The starting design is a nanobody that sits against ribosome-binding factor A, from an Acidobacteriota bacterium, using all its CDRs and a framework face. All structures and effects on binding here are computed, and none has been tested experimentally.

Target sequence: MQPSRRPQRIALQIQHEVSVMISRDMKDRRVGFVTVTGVQMSPDLRHARIFVSLMGSEEEKKESMDTLTHAAGWIRRELGQRIRMKFVPEIAFLTDTSQDYGRHIDELIDKIHGNTDE

Starting nanobody: QVKLEESGGGSVQTGGSLRLTCAASGRTSSIDQVGWFRQAPGKEREFVSGIRVFIGSTGYADSVKGRFTISRDNAKNTVDLQMNSLKPEDTAIYYCAALVLEREGGDFTGQWYWGQGTQVTVSS

This is the structural model for those sequences.
Amino acid sequence: MQPSRRPQRIALQIQHEVSVMISRDMKDRRVGFVTVTGVQMSPDLRHARIFVSLMGSEEEKKESMDTLTHAAGWIRRELGQRIRMKFVPEIAFLTDTSQDYGRHIDELIDKIHGNTDE
Amino acid sequence: QVKLEESGGGSVQTGGSLRLTCAASGRTSSIDQVGWFRQAPGKEREFVSGIRVFIGSTGYADSVKGRFTISRDNAKNTVDLQMNSLKPEDTAIYYCAALVLEREGGDFTGQWYWGQGTQVTVSS
Repeated sequence: MQPSRRPQRIALQIQHEVSVMISRDMKDRRVGFVTVTGVQMSPDLRHARIFVSLMGSEEEKKESMDTLTHAAGWIRRELGQRIRMKFVPEIAFLTDTSQDYGRHIDELIDKIHGNTDE
Repeated sequence: QVKLEESGGGSVQTGGSLRLTCAASGRTSSIDQVGWFRQAPGKEREFVSGIRVFIGSTGYADSVKGRFTISRDNAKNTVDLQMNSLKPEDTAIYYCAALVLEREGGDFTGQWYWGQGTQVTVSS
């Protein structure tokens, strides 16, 4: 058992549960086309940064982020019901500005077509 | 595992229409989102359109909004992209991709599965 891994384990649980909530439980159609790409926990486990990749027009991306942000309280309460935690963290949604998600998809396409020099 | 197969590509004149179909097979019940992406020669792959399977909401890149329509057939496990008013700039390989949640053997987030692509060519 590795107690130093608890923030990582909780982060992965949050990523999974938020992804399911967005997929199946958030009925607001304005949430749009959203993928949860990662979660960072503060060391004290009181704050969670939830990174999302947004797709669509710029207008649709803004609406998606606004909708997620306005739902943050509800999402936090749902997390408390789905994950056993000492404290339910405060959550914030952040746009994943990295091209890592898109680059990973590009790398997979390149391997399929043989375009990548590995 | 999920397998995706695109069809419906081809060549058309400017102003023409094409309908692409993405057929999914395998463990399709865990598909959360299906998207169309495209890659033109010498350019990065870009998002075209997507649909959230359970809620049915859709999204479009600015460059195709108003011209392309994405739809899903629940019974057939297919997602279609109706492309109208096509322009030479729409020429690309079009890829279907599906985000699968709760993947066994994957880590703890969704995993994207990709089709092999279908060519769309729009001539002047």

Numbering is sequential along each chain, with no antibody scheme applied. The binder's Phe37, Phe47 and Trp112 cover a hydrophobic patch around target Phe33 and Met55. CDR2 meets the target's Ile22 to Gly32 stretch, CDR3 lies against target Gln15 and Ser19, and the framework reaches target Ile105 and Ile109. Each round is compared with the incumbent, the best design so far.

## Round 1: V34W

V34W, in CDR1, is predicted to be tolerated, with no gain. Valine only grazes target Phe33, and the larger tryptophan finds no steady partner. Binder Trp112 picks up target Thr35 while framework packing on target Ile105 and Ile109 is lost. The incumbent stays.

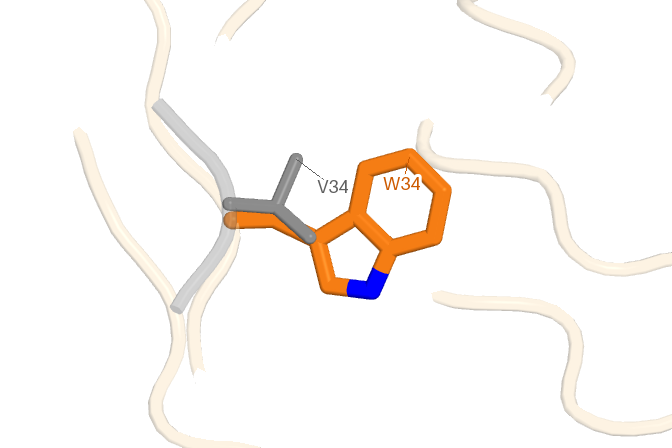
V34W, with the old side chain gray and the new one orange; target residues, blue in these close-ups, are too distant to appear. Only one of the repeated predictions is pictured each time, with dashes for its possible hydrogen bonds; the text follows the consensus of the predictions, so the two can differ.

## Round 2: G50F

Predicted affinity is lower with G50F, which is dropped. This CDR2 glycine lies at the edge of target Phe33, and with phenylalanine there the complex cannot be modeled reliably. There may be too little room for a ring.

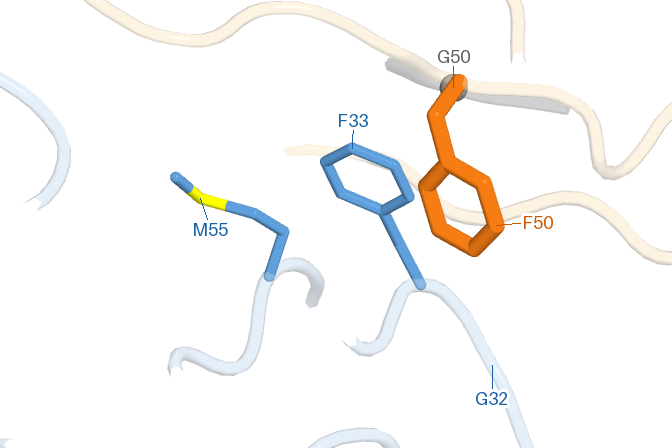
G50F with target Gly32, Phe33 and Met55.

## Round 3: G59W

G59W, also in CDR2, is predicted to be severely damaging and is discarded. The glycine brushes target Glu60. The variant has no dependable pose, so contacts cannot explain the loss.

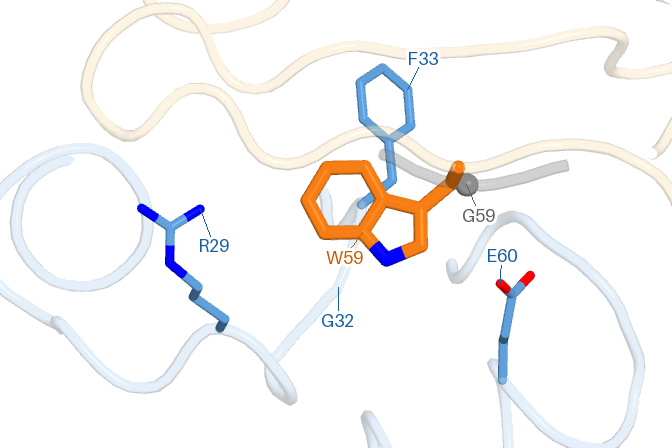
G59W with target Arg29, Gly32, Phe33 and Glu60.

## Round 4: I51V

With I51V in CDR2, predicted affinity is essentially unchanged, and the incumbent stands. Both side chains only skim target Phe33, so the missing methyl group probably contributed little.

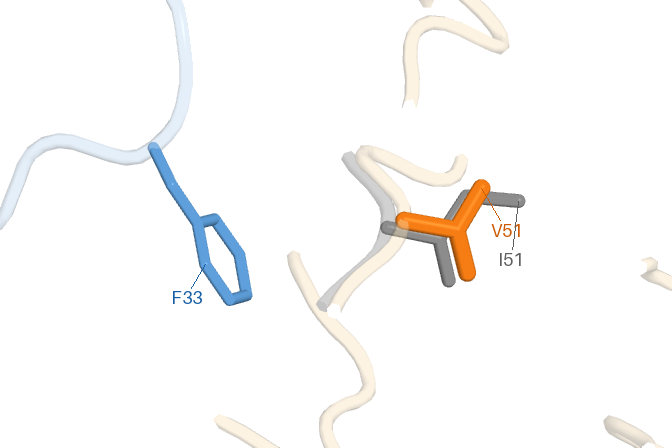
I51V beside target Phe33.

## Round 5: E102W

E102W, in CDR3, is predicted to be tolerated but is not kept. Tryptophan, like glutamate, makes only glancing contact with target His16, suggesting that this position is peripheral.

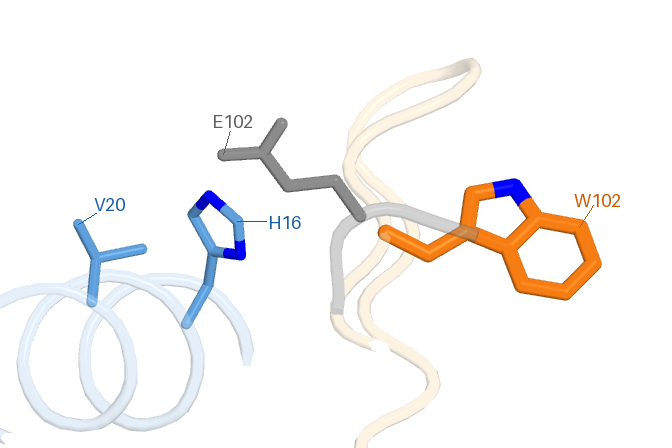
E102W with target His16 and Val20.

## Round 6: F54L/G59D

The CDR2 pair F54L/G59D gives much lower predicted affinity and is dropped. Binder Phe54 had rested on target Arg24, and Gly59 lay near target Glu60. No reliable pose remains. Aspartate might repel that glutamate, but the substitutions cannot be judged separately.

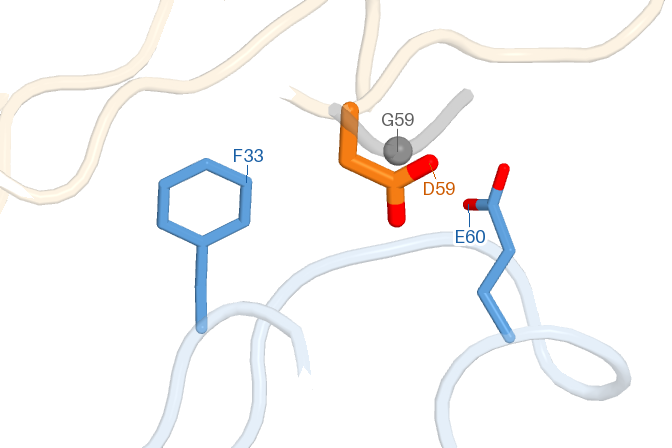
G59D with target Phe33 and Glu60.

## Round 7: F108Y

F108Y, in CDR3, is predicted to be neutral, leaving the incumbent in place. Phenylalanine lightly touches target Leu12 and His16. Tyrosine keeps only the faint histidine contact, and its hydroxyl gains no hydrogen bond to the target.

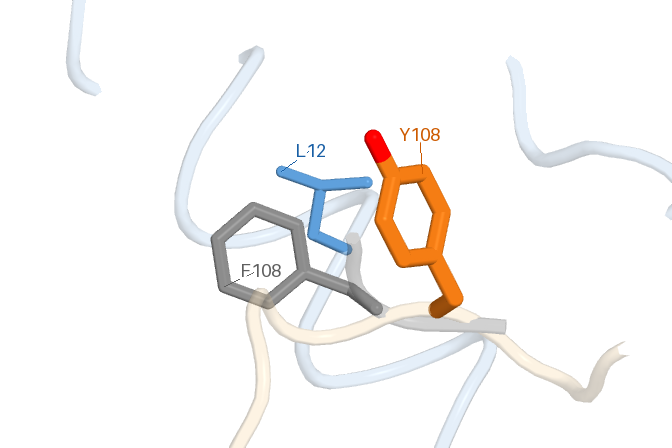
F108Y beside target Leu12.

## Round 8: W112D

Predicted affinity falls sharply with W112D, which is rejected. This CDR3 tryptophan lies against target Phe33 and Tyr101, and the variant cannot be placed with confidence. A short, charged side chain probably leaves that aromatic surface uncovered and is itself costly to bury.

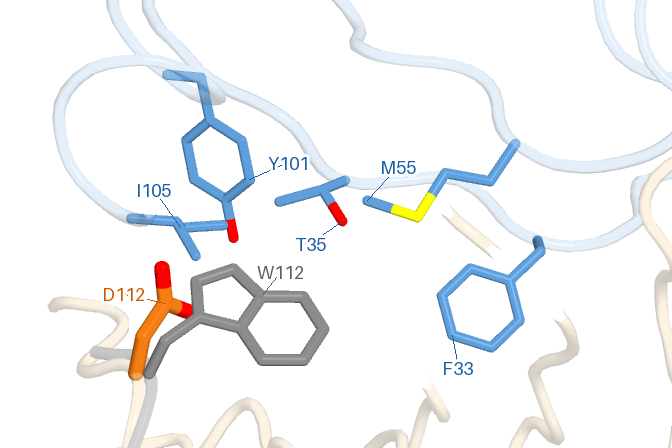
W112D laid onto the earlier design's pose, with target Phe33, Thr35, Met55, Tyr101 and Ile105.

## Round 9: Q33L

Q33L, in CDR1, is predicted to be strongly advantageous and becomes the incumbent. Glutamine hydrogen-bonded to the backbone of target Val34, whereas leucine packs against target Phe33. Binder Arg52 also gains hydrogen bonds to the backbone of target Asp28 and Val31. Covering the phenyl ring seems worth more than the lost polar contact, and may help seat CDR2.

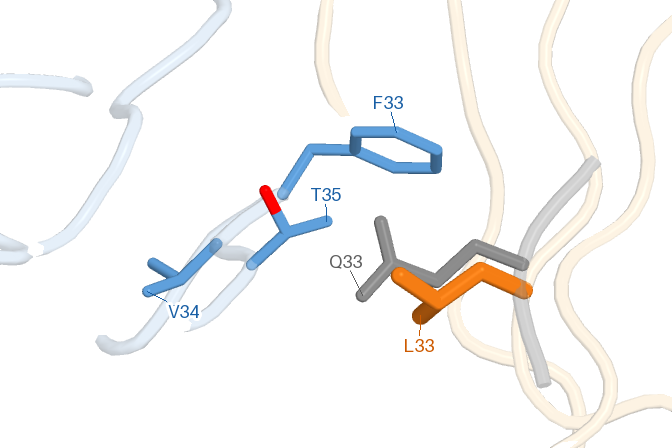
Q33L with target Phe33, Val34 and Thr35.

## Round 10: D32T/G110Q

Predicted affinity is higher with D32T/G110Q, and both are carried forward. In CDR1, threonine still rests on target Ser23 but gives up the aspartate's hydrogen bond to it and salt bridge to target Arg24. In CDR3, where glycine had no steady contact, glutamine reaches the backbone of target Val36, a strand residue well suited to an amide partner. Binder Arg103 also engages target His16 and Glu17, while binder Trp112 leaves target Phe33. Neither substitution can be credited alone.

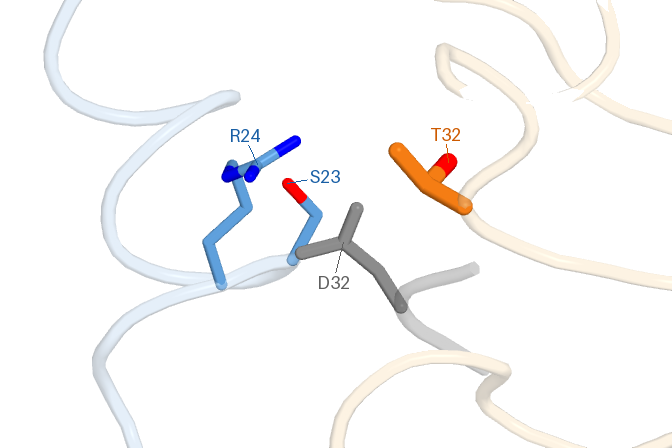
D32T with target Ser23 and Arg24.

## Round 11: R103F

R103F, in CDR3, is predicted to be damaging and is not kept. Phenylalanine packs against target His16 but cannot reproduce the arginine's hydrogen bond to it or the salt bridge to target Glu17. This part of the helix appears to prefer a charged hydrogen-bond donor.

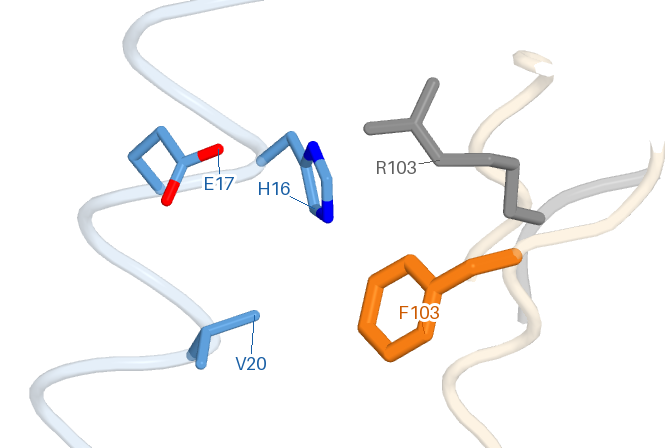
R103F with target His16, Glu17 and Val20.

## Round 12: R52L

R52L, in CDR2, gives far lower predicted affinity and is discarded. The arginine hydrogen-bonds to the backbone of target Ile22, Met26, Asp28 and Val31, and lies along target Val31 to Phe33. Leucine has no side-chain donors for those carbonyls, which likely explains why no convincing pose survives.

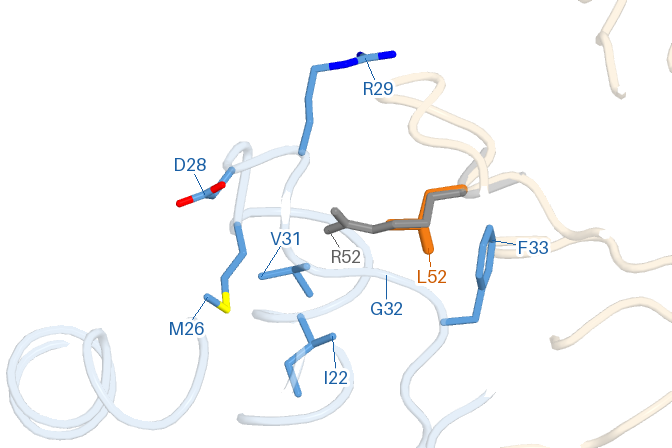
R52L laid onto the earlier design's pose, with target Ile22, Met26, Asp28, Arg29, Val31, Gly32 and Phe33.

## Round 13: T32V/R52N

T32V/R52N, spanning CDR1 and CDR2, is predicted to be severely damaging, so the incumbent stays. The binder shifts, neither new side chain holds a steady contact, and binder Arg103 loses its hydrogen bond to target His16. Asparagine is probably too short to replace arginine's backbone bonds, though the valine, which loses target Ser23, may share the blame.

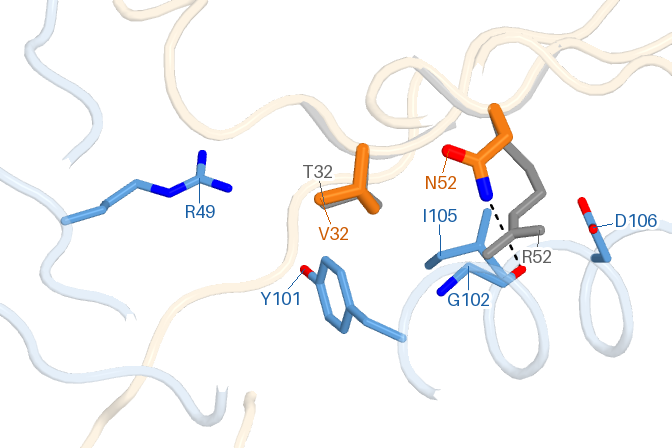
R52N and T32V, with the old binder laid onto the new pose near target Arg49, Tyr101, Gly102, Ile105 and Asp106.

## Round 14: G59R

Predicted affinity is lower with G59R in CDR2, which is dropped. Where glycine made only light contact, arginine bonds to the backbone of target Arg29 and Arg30, packs against target Gly32, Phe33 and Glu60, and pairs with target Glu63. Binder Arg52 meanwhile loses its bond to target Val31 and its packing on Phe33. The contacts do not clearly explain the decline; placing more positive charge beside the target's arginines may be costly.

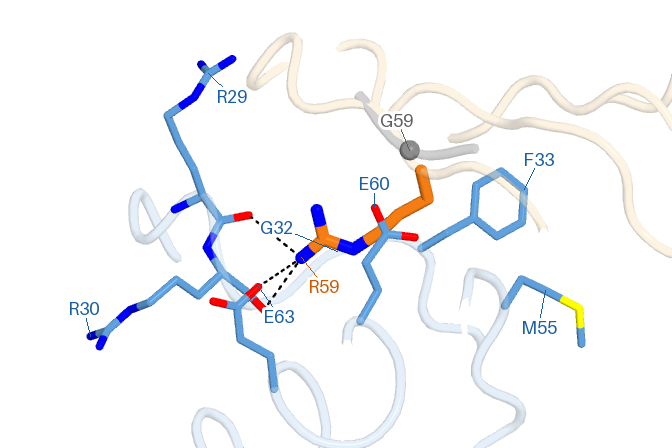
G59R with target Arg29, Arg30, Gly32, Phe33, Met55, Glu60 and Glu63.

## Round 15: R52E/F108Q

R52E/F108Q is predicted to be highly damaging and is rejected. No reliable pose is found. In CDR2, glutamate would offer negative charge to the target carbonyls that arginine bound, while CDR3 loses the ring resting on target His16. The charge reversal is the likelier cause, though it is not isolated.

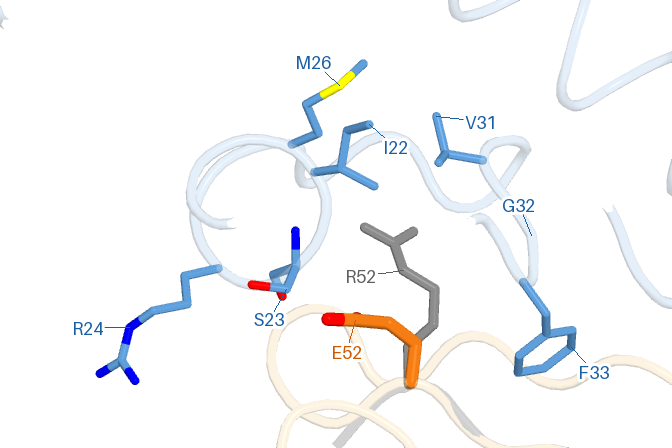
R52E laid onto the earlier design's pose, with target Ile22, Ser23, Arg24, Met26, Val31, Gly32 and Phe33.

## Round 16: F54A

F54A, in CDR2, is predicted to be tolerated, without displacing the incumbent. Alanine still touches target Arg24, so the ring seems dispensable. This points toward G59D as the trouble in round 6, although both the background and the replacement at binder position 54 differ.

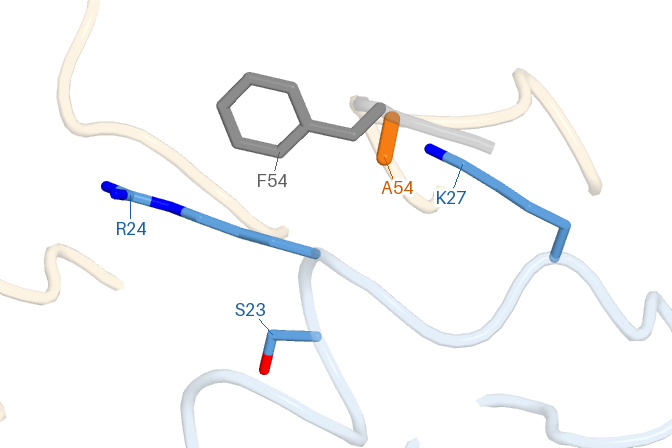
F54A with target Ser23, Arg24 and Lys27.

## Round 17: R52Y/R103Y

Predicted affinity drops steeply with R52Y/R103Y, and neither is kept. The pair removes the CDR2 arginine's hold on the target backbone and the CDR3 arginine's bonds to target His16 and Glu17, leaving no trustworthy pose. Tyrosine's lone hydroxyl is probably a poor stand-in for guanidinium, but the loss cannot be apportioned.

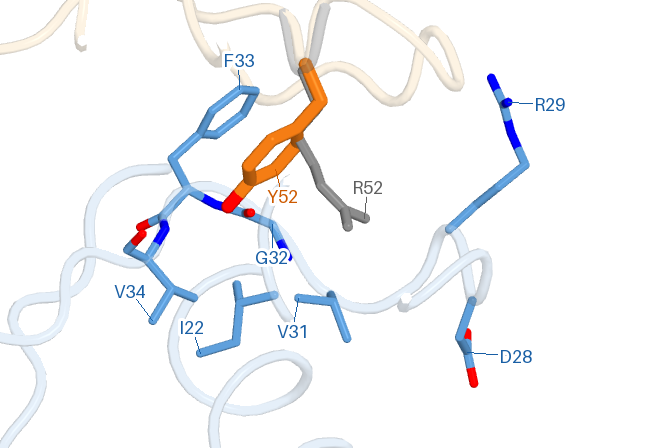
R52Y laid onto the earlier design's pose, with target Ile22, Asp28, Arg29, Val31, Gly32, Phe33 and Val34.

## Round 18: G59Y

G59Y, in CDR2, is predicted to be advantageous and becomes the incumbent. Tyrosine turns glycine's faint contacts into packing against target Gly32, Phe33 and Glu60, and hydrogen-bonds to the backbone of target Arg29. Binder Trp112 returns to target Phe33. Binder Arg52 loses the same contacts as with G59R, so those losses alone cannot explain that result. Tyrosine may succeed by filling the space without adding charge. Tryptophan, tried on the starting design, may have been the wrong shape.

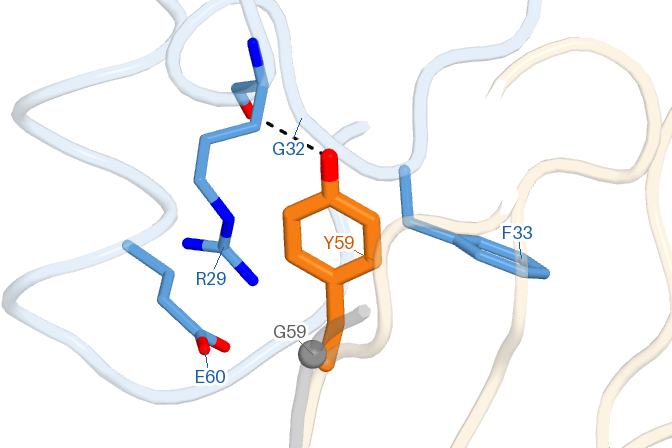
G59Y with target Arg29, Gly32, Phe33 and Glu60.

## The resulting design

The best design overall carries D32T/Q33L/G59Y/G110Q. Its interface is modeled with confidence, and its predicted affinity is much higher than at the start.

Final nanobody: QVKLEESGGGSVQTGGSLRLTCAASGRTSSITLVGWFRQAPGKEREFVSGIRVFIGSTYYADSVKGRFTISRDNAKNTVDLQMNSLKPEDTAIYYCAALVLEREGGDFTQQWYWGQGTQVTVSS

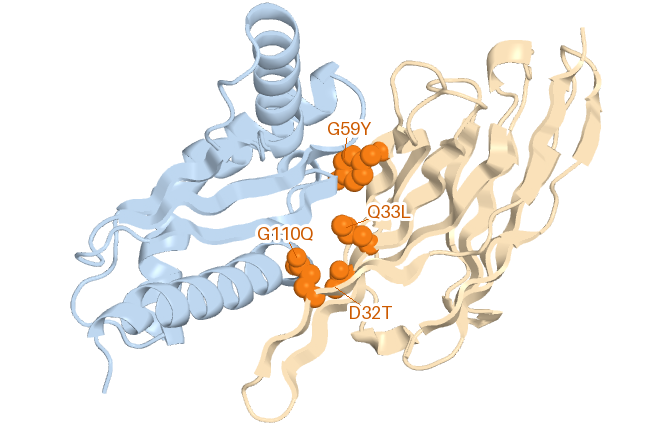
The whole final complex, with the target pale blue, the binder pale orange and side chains that differ from the start as orange spheres.

The predictions favor hydrophobic cover for the target's Phe33 and Met55 patch, supplied by binder Leu33, Phe37, Phe47, Tyr59 and Trp112. They also favor long hydrogen-bond donors beside it: binder Arg52 for the backbone of target Ile22, Met26 and Asp28, and binder Arg103 for target His16 and Glu17. Binder Gln110 adds bonds to target Ser19 and Val36, though its benefit was seen only together with Thr32.

Binder positions 34, 51, 54, 102 and 108 each accept a single substitution with no predicted gain, and the initial framework contacts with target Ile105 and Ile109 appear dispensable. The models argue against replacing the binder's Arg52 or Arg103, putting phenylalanine at its position 50, or putting aspartate at 112. At binder position 59 they favor tyrosine and disfavor tryptophan, arginine and probably aspartate.